# Fitting a minibinder to coactosin-like protein

The binder covers a mostly helical patch of coactosin-like protein, where small glycine, alanine and threonine residues lie among positively charged side chains, beside a strand and nearby loops.

Target sequence: MATKIDKEACREAYNLVRDDATEVNWVTFKYNGSTIVPGDQGVDYETFKRKCTDDVRLFGFVRFTTGDAMSKRVKFALITWIGEDVSGLQRAKTGTDKTLVKEVVQNFAKEFVISDHKELDEDYIKNELKKAGGANYDAQTE

Starting binder, 63 residues long: SRREELRMLADEYRFQRGMLALIHRLLRGDHDGPERQEIRDLRARHRRNIAGTQAQQRAVAAQ

Co-folded model of the target and the binder:
Amino acid sequence: MATKIDKEACREAYNLVRDDATEVNWVTFKYNGSTIVPGDQGVDYETFKRKCTDDVRLFGFVRFTTGDAMSKRVKFALITWIGEDVSGLQRAKTGTDKTLVKEVVQNFAKEFVISDHKELDEDYIKNELKKAGGANYDAQTE
Amino acid sequence: SRREELRMLADEYRFQRGMLALIHRLLRGDHDGPERQEIRDLRARHRRNIAGTQAQQRAVAAQ
């Protein structure tokens, strides 16, 4: 069965996270049958992590603020969460369905495919997002 | 940078190879006819994705 995506609804959810005027820092996209639709939205990243249980597969579009008080940067990530109890067939389907999500979710610093709860750790992801944005060409001073 | 771009493509290639290995394991299992065909279609799609990633790797390396 071919996967579909509700592009209009999913783009509205994506735009909530991109919009600096909203407090929304994350949204999920979930499967409703064979169709990818918006799921939950929120402010607190730990609440997003609690949606990523072992028995679900979902996509997350998440705003992170990296850096210190003097050089804050906002970076967005696309997270594909595939829980460890998800069947092999569903895992393989989710791996290709990323293409449909990327037609709607554009402009992010890095994508992640995660099944291990440790890889959802906020500091880990922020560090990976910093690496994606820069070369380490000033190694002698940094 | 070109180095970062190649690292990202290598990561994608490893992911795609992992999915292809998973698909091969699925094909060894019991499935009805329509489900088996769905798994074969996924295999074809992942093979195309791998070829695309390799083409991108070659293009970036040739810059």
């Amino acid at each position: 069965m071919a996967t579909k995506i509700d592009k209009e609804a999913c783009r509205e959810a994506y735009n909530l996270v991109r919009d600096d005027a909203t407090e929304v820092n994350w949204v999920t996209f979930k499967y409703n049958g064979s169709t990818i639709v918006p799921g939950d939205q929120g402010v607190d990243y730990e609440t997003f992590k609690r949606k990523c249980t072992d028995d679900v597969r979902l996509f997350g579009f998440v705003r992170f603020t990296t850096g210190d008080a003097m050089s804050k940067r906002v970076k967005f990530a696309l997270i594909t969460w595939i829980g460890e109890d998800v069947s092999g067939l569903q895992r393989a389907k989710t791996g290709t369905d990323k293409t449909l999500v990327k037609e709607v979710v554009q402009n992010f610093a890095k994508e992640f495919v995660i099944s291990d709860h440790k890889e959802l750790d906020e500091d880990y992801i922020k560090n990976e997002l910093k690496k994606a944005g820069g070369a380490n060409y000033d190694a002698q001073t940094e | 940078s070109r180095r970062e771009e190649l690292r990202m493509l290598a990561d994608e290639y490893r992911f795609q190879r992992g999915m292809l290995a998973l698909i091969h394991r699925l094909l060894r299992g019991d499935h009805d006819g329509p489900e088996r065909q769905e798994i074969r279609d996924l295999r074809a799609r992942h093979r195309r994705n791998i070829a695309g990633t390799q083409a991108q790797q070659r293009a970036v390396a040739a810059q």

All structures and changes in binding described here come from computation, not experiment.

On the binder's first helix, F15 rests against target G95, K98 and V113, and E12 forms a salt bridge with target K98. On its second, L42 covers target A92 and K93, and E38 pairs with that lysine. Each trial alters the current lead, the best design so far.

## L22S and L26R

What happens when two first-helix leucines turn polar?

Result: The modelled interface deteriorates sharply. L22 lay against target R91 and A92, and L26 against target G88. The variant has no reliable placement, possibly because it loses this nonpolar cover.

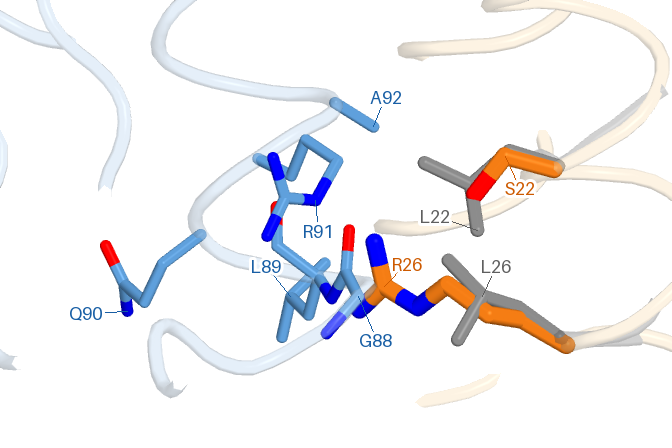
L22S and L26R overlaid on the earlier pose near target G88 and A92, with old side chains gray, new ones orange and target residues blue. The close-ups each come from a single predicted structure, whose polar contacts are dashed; the description keeps to bonds found in a majority of the models.

## E12D, L22M, I39G and L42W

Does resizing side chains on both helices help?

Result: The variant is predicted to bind far worse, and its position is uncertain. Tryptophan may crowd target A92 and K93, and glycine may loosen the second helix, but neither is tested alone.

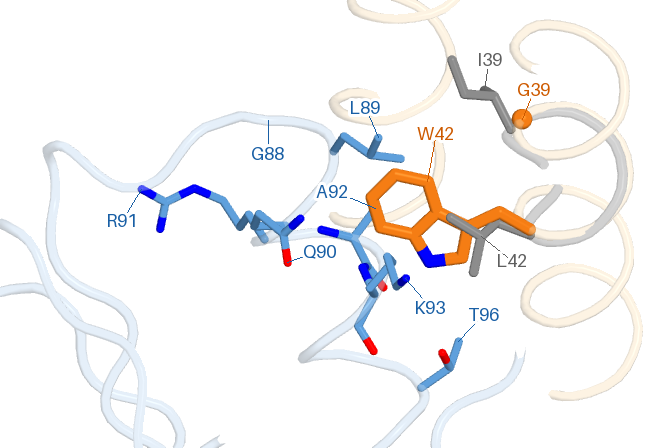
L42W and I39G overlaid on the earlier pose near target L89, A92 and K93.

## R45Q and Q57R

What if arginine and glutamine trade places on the second helix?

Result: The design comes out ahead in the prediction and becomes the current lead. Q45 touches target T96 as R45 did, and position 57 has no lasting contact, so the contacts leave the gain unexplained.

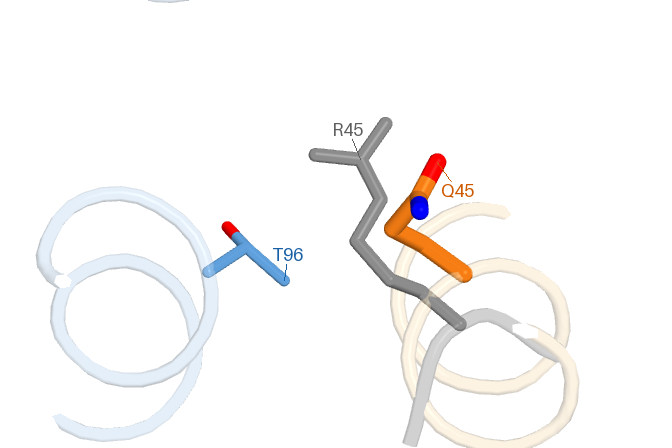
R45Q beside target T96.

## L26Q

Can glutamine stand in for leucine?

Result: This is expected to be a weaker binder, with no dependable pose. Target G88 has no side chain, and leucine probably covers its exposed backbone better than a polar amide does.

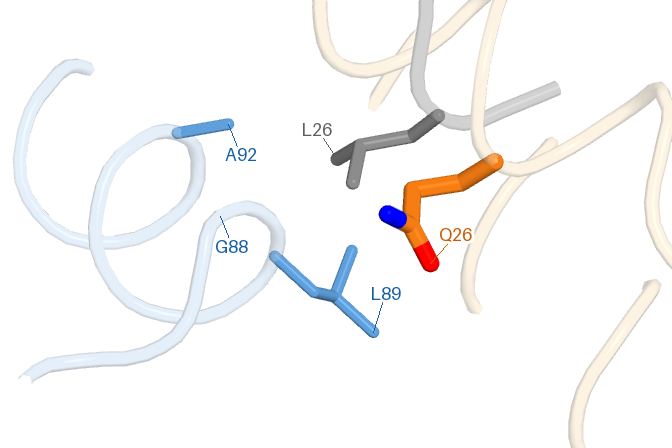
L26Q near target G88, L89 and A92.

## M19N

How does a short amide fare in place of a first-helix methionine?

Result: The modelled interface improves greatly, and the swap is kept. M19 simply rested on target G95. N19 does so too, while hydrogen bonding to target T96 and the backbone of target A92. An amide can both donate and accept hydrogen bonds, which seems to suit this spot. Binder H46 and N49 also gain hydrogen bonds to target T96, although some packing on target L89 and A92 disappears.

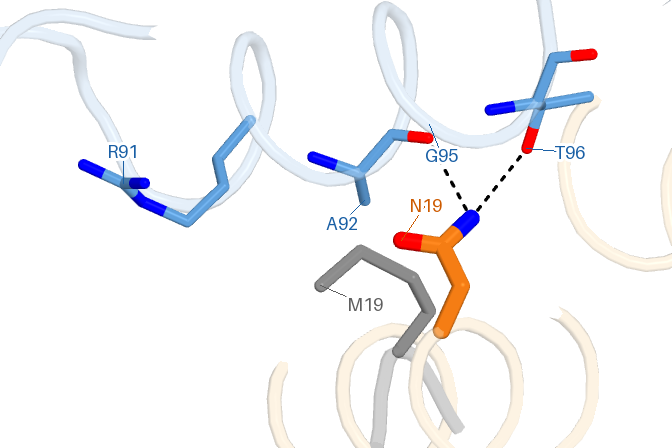
M19N among target A92, G95 and T96.

## N49T

What does threonine change on the second helix?

Result: Predicted binding is about the same, and N49 stays. Threonine still touches target T99 but loses the hydrogen bonds to it and to the target T96 backbone, suggesting that these add little.

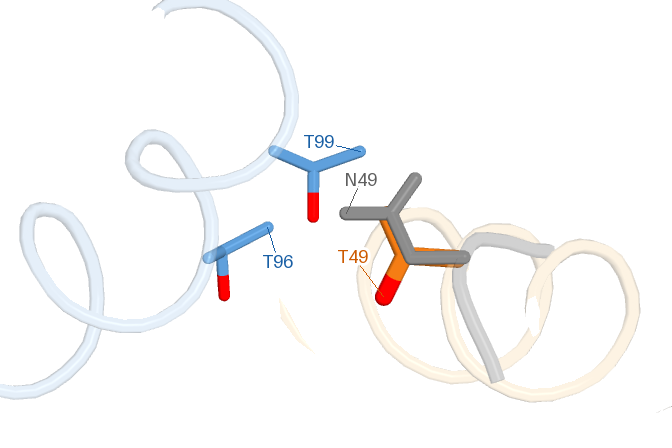
N49T beside target T96 and T99.

## R3Y, E4Y, F15A and L26M

What if the first helix gains two rings, loses another and takes a methionine?

Result: The design falls far behind in the prediction and cannot be placed reliably. Removing the F15 ring from target G95, K98 and V113 is a plausible cause, though the other swaps may contribute.

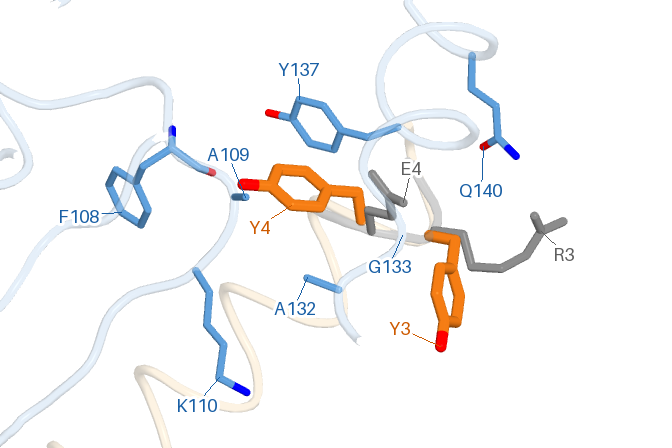
E4Y and R3Y overlaid on the earlier pose near target F108, A132 and Y137.

## R17Q, G18A, G29A and Q56R

Does it matter if two glycines become alanines and a charge moves?

Result: The variant is predicted to bind better, and all four swaps enter the current lead. None makes a sustained target contact, though binder E35 regains its packing on target L89. Alanine favors helices more than glycine does, so a steadier first helix is one possible explanation.

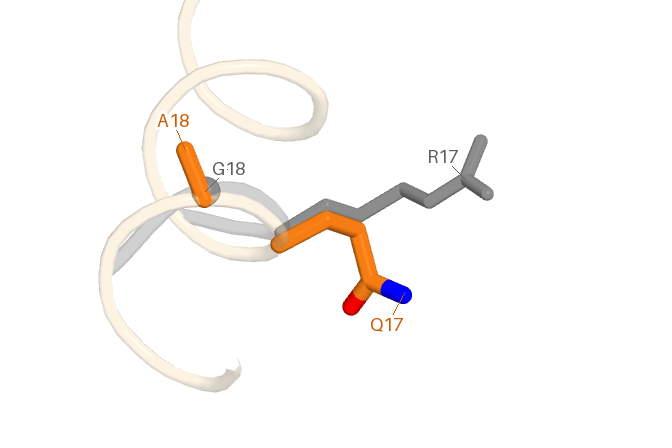
R17Q and G18A, with no target residue close enough to show.

## E4M and L26Y

How do methionine and tyrosine fare at opposite ends of the first helix?

Result: The pair is predicted to destabilize the complex greatly. M4 reaches target A132, but Y26 leaves target G88, and binder N19 loses its hold on target A92 and G95. The contacts gained apparently cannot compensate.

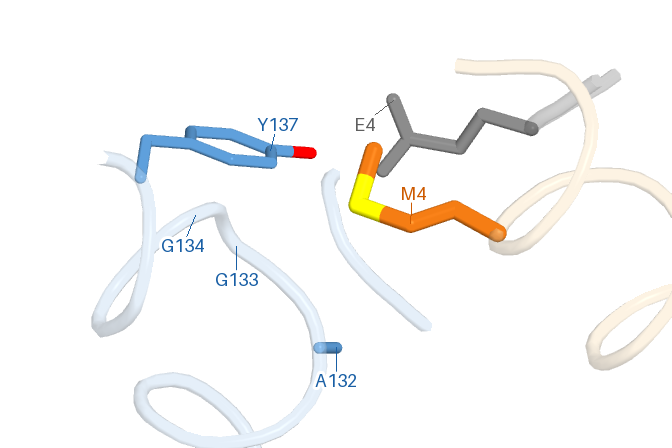
E4M near target A132, G133 and Y137.

## E38V and H46Y

What follows from valine and tyrosine on the second helix?

Result: A much weaker binder is expected. V38 gives up the salt bridge to target K93. Y46 hydrogen bonds to the target backbone at A92 and T96, but the binder shifts and its N19 loses the bond to A92.

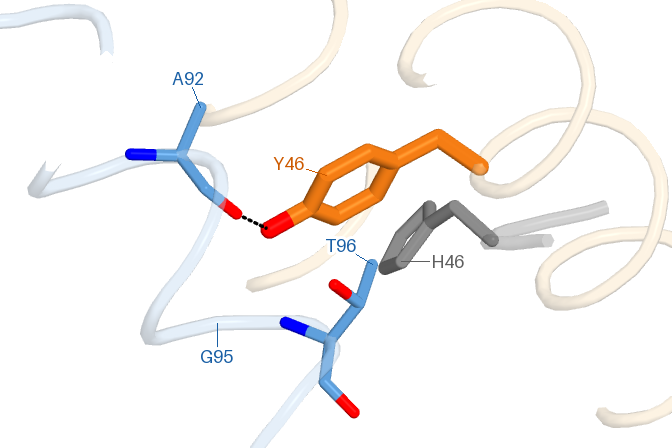
H46Y beside target A92, G95 and T96.

## L22F, L26K, L42A and H46Y

What if three leucines change along with the histidine?

Result: The modelled interface deteriorates severely, leaving no trustworthy pose. These leucines covered target residues from G88 to T96, so disrupted packing is a reasonable guess.

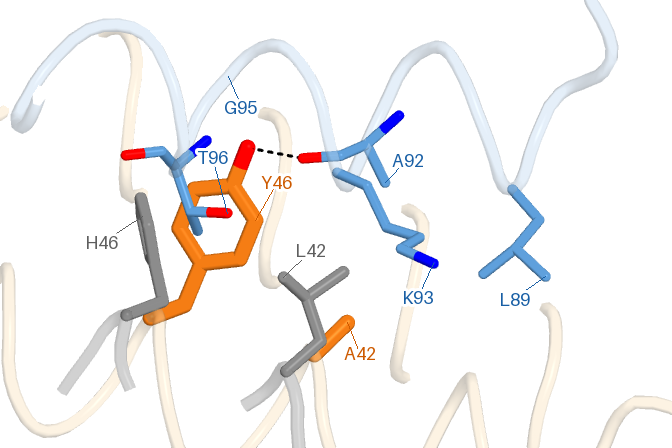
H46Y and L42A near target A92, K93 and T96.

## E35K

Does reversing a second-helix charge matter?

Result: The prediction is essentially unchanged, and E35 stays. K35 only grazes target L89, while binder L26 picks up contact there, perhaps offsetting the loss.

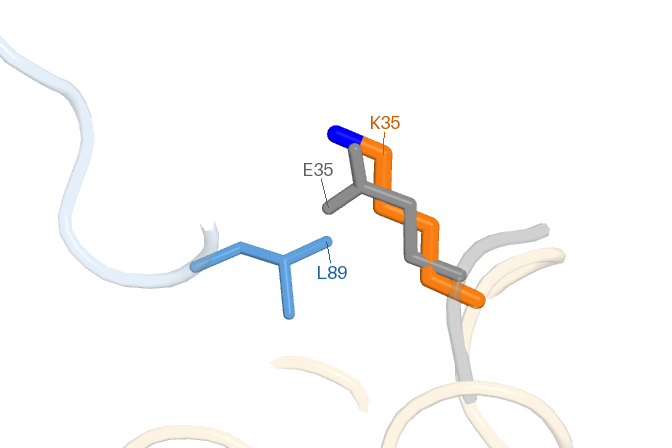
E35K beside target L89.

## L26T, E35D, E38P and N49A

How does the binder respond to four more compact residues?

Result: It is predicted to bind much worse, with its placement unresolved. Proline cannot replace E38's salt bridge to target K93 and may distort the second helix, while threonine may cover target G88 poorly.

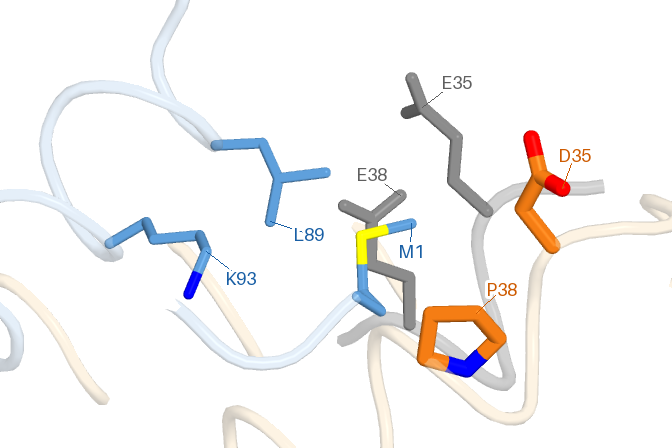
E38P and E35D near target M1, L89 and K93.

## R7Q, N19M, E35L and L42E

What happens when methionine returns alongside three other swaps?

Result: This design lands far behind in the prediction. M19 lacks the asparagine's hydrogen bonds, and binder H46 and N49 lose theirs to target T96, although E42 forms one. This fits the earlier M19N result without isolating the cause.

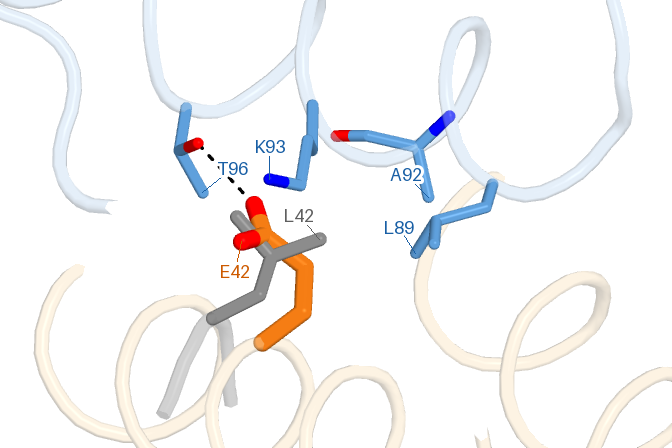
L42E beside target A92, K93 and T96.

## E4M, E12R, N19F and L26F

Do more nonpolar groups and a reversed charge suit the first helix?

Result: The swaps are predicted to destabilize the complex severely, and no clear pose emerges. F19 cannot reproduce the amide's hydrogen bonds, and R12 may repel target K102, which E12 pairs with in the current lead.

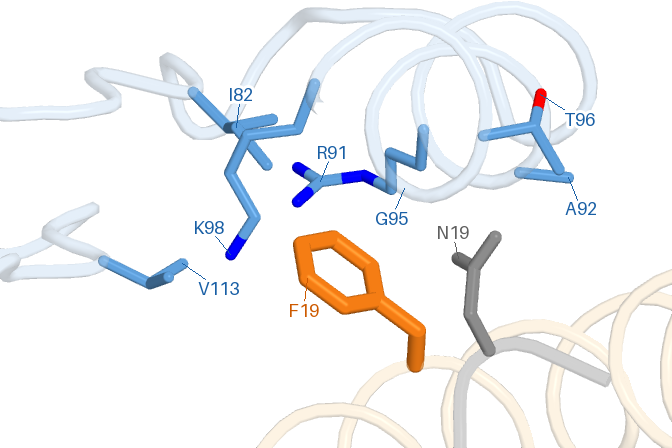
N19F among target A92, G95 and T96.

## Q16S, N19T, L42D and H46Y

What about three small polar residues and a tyrosine?

Result: The variant is expected to be a far weaker binder, and its pose is doubtful. Binder N19, L42 and H46 all met target T96, so changing them together probably dismantles that cluster.

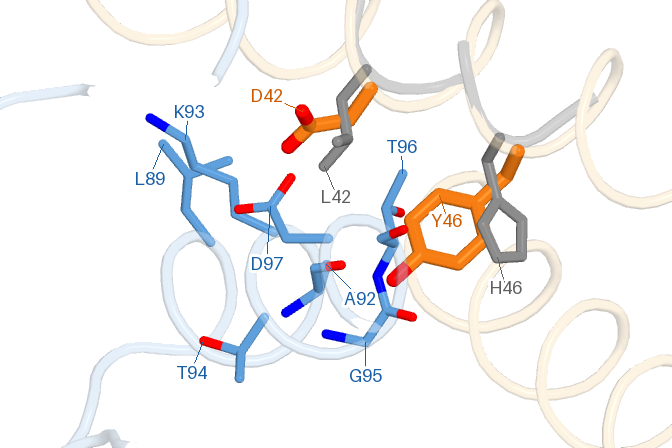
L42D and H46Y overlaid on the earlier pose near target A92, K93 and T96.

## L22A and L42F

Can one leucine shrink while another grows?

Result: Predicted binding is far worse, with no settled placement. Both leucines touched target A92. Alanine may be too short to reach it, and phenylalanine too bulky to fit.

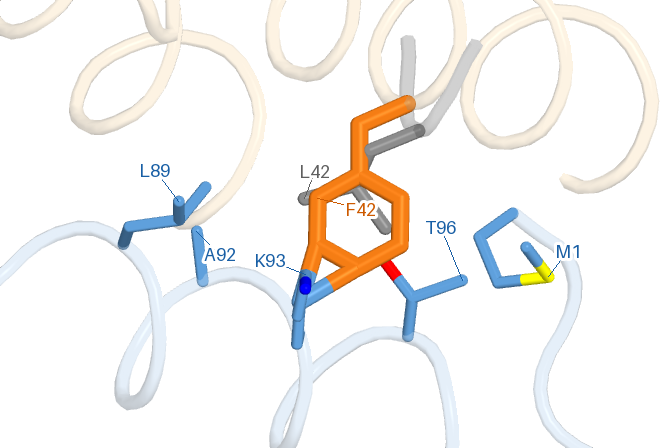
L42F near target A92, K93 and T96.

## R7L, L26H, E35Q and L42Q

What if two leucines turn polar and two charges disappear?

Result: The design comes out far behind in the prediction. Yet H26 hydrogen bonds to the target backbone at G88 and L89, and Q42 to target A92 and T96. The contacts alone do not explain the drop, though stripping water from polar groups may cost more than these bonds return.

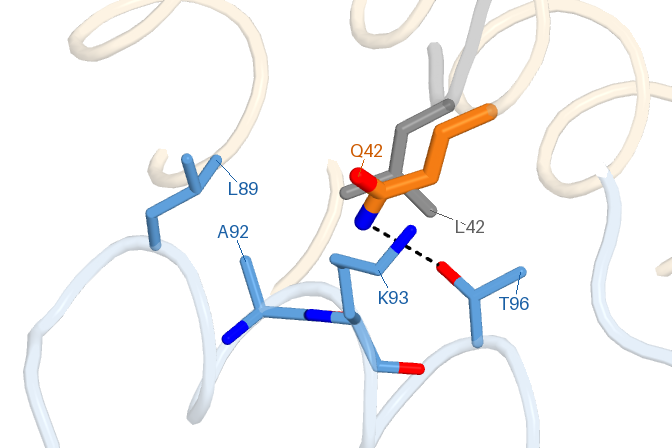
L42Q beside target A92, K93 and T96.

## I23R, E38Q, L42I and H46R

How does a more positively charged binder fare?

Result: The modelled interface deteriorates markedly, and the pose is unreliable. Q38 cannot form a salt bridge with target K93, and the arginines may crowd target A92 and T96 on an already positive surface.

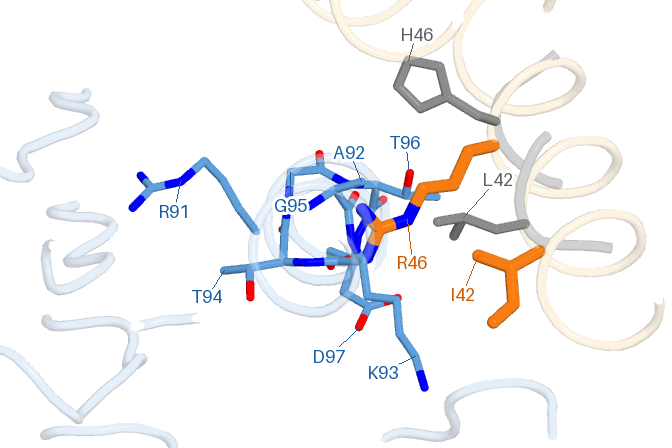
H46R and L42I overlaid on the earlier pose near target A92, K93 and T96.

## The resulting design

The best design carries R45Q, Q57R, M19N, R17Q, G18A, G29A and Q56R, and is predicted to bind far better than the start, with a confidently modelled interface.

Final sequence: SRREELRMLADEYRFQQANLALIHRLLRADHDGPERQEIRDLRAQHRRNIAGTQARRRAVAAQ

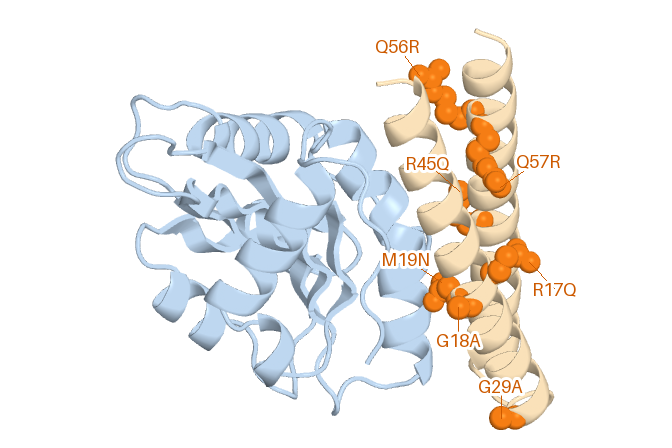
The final complex, with the target pale blue, the binder pale orange and changed side chains as orange spheres.

## What this target wants

The predictions favor asparagine at binder position 19, bonding to target A92 and T96, with H46 also bonding to T96. Around this polar center they favor leucines at 22, 26 and 42, the F15 ring against target G95, K98 and V113, and glutamates at 12 and 38 facing target lysines. Of these positions, only 19 and 26 are tested alone, so the other preferences are less certain.

Binder positions 35 and 49 tolerate some change, and helix-friendly residues outside the interface may help. The predictions argue against resizing the three leucines or making them polar, enlarging H46, or gaining new contacts at the expense of N19's hydrogen bonds.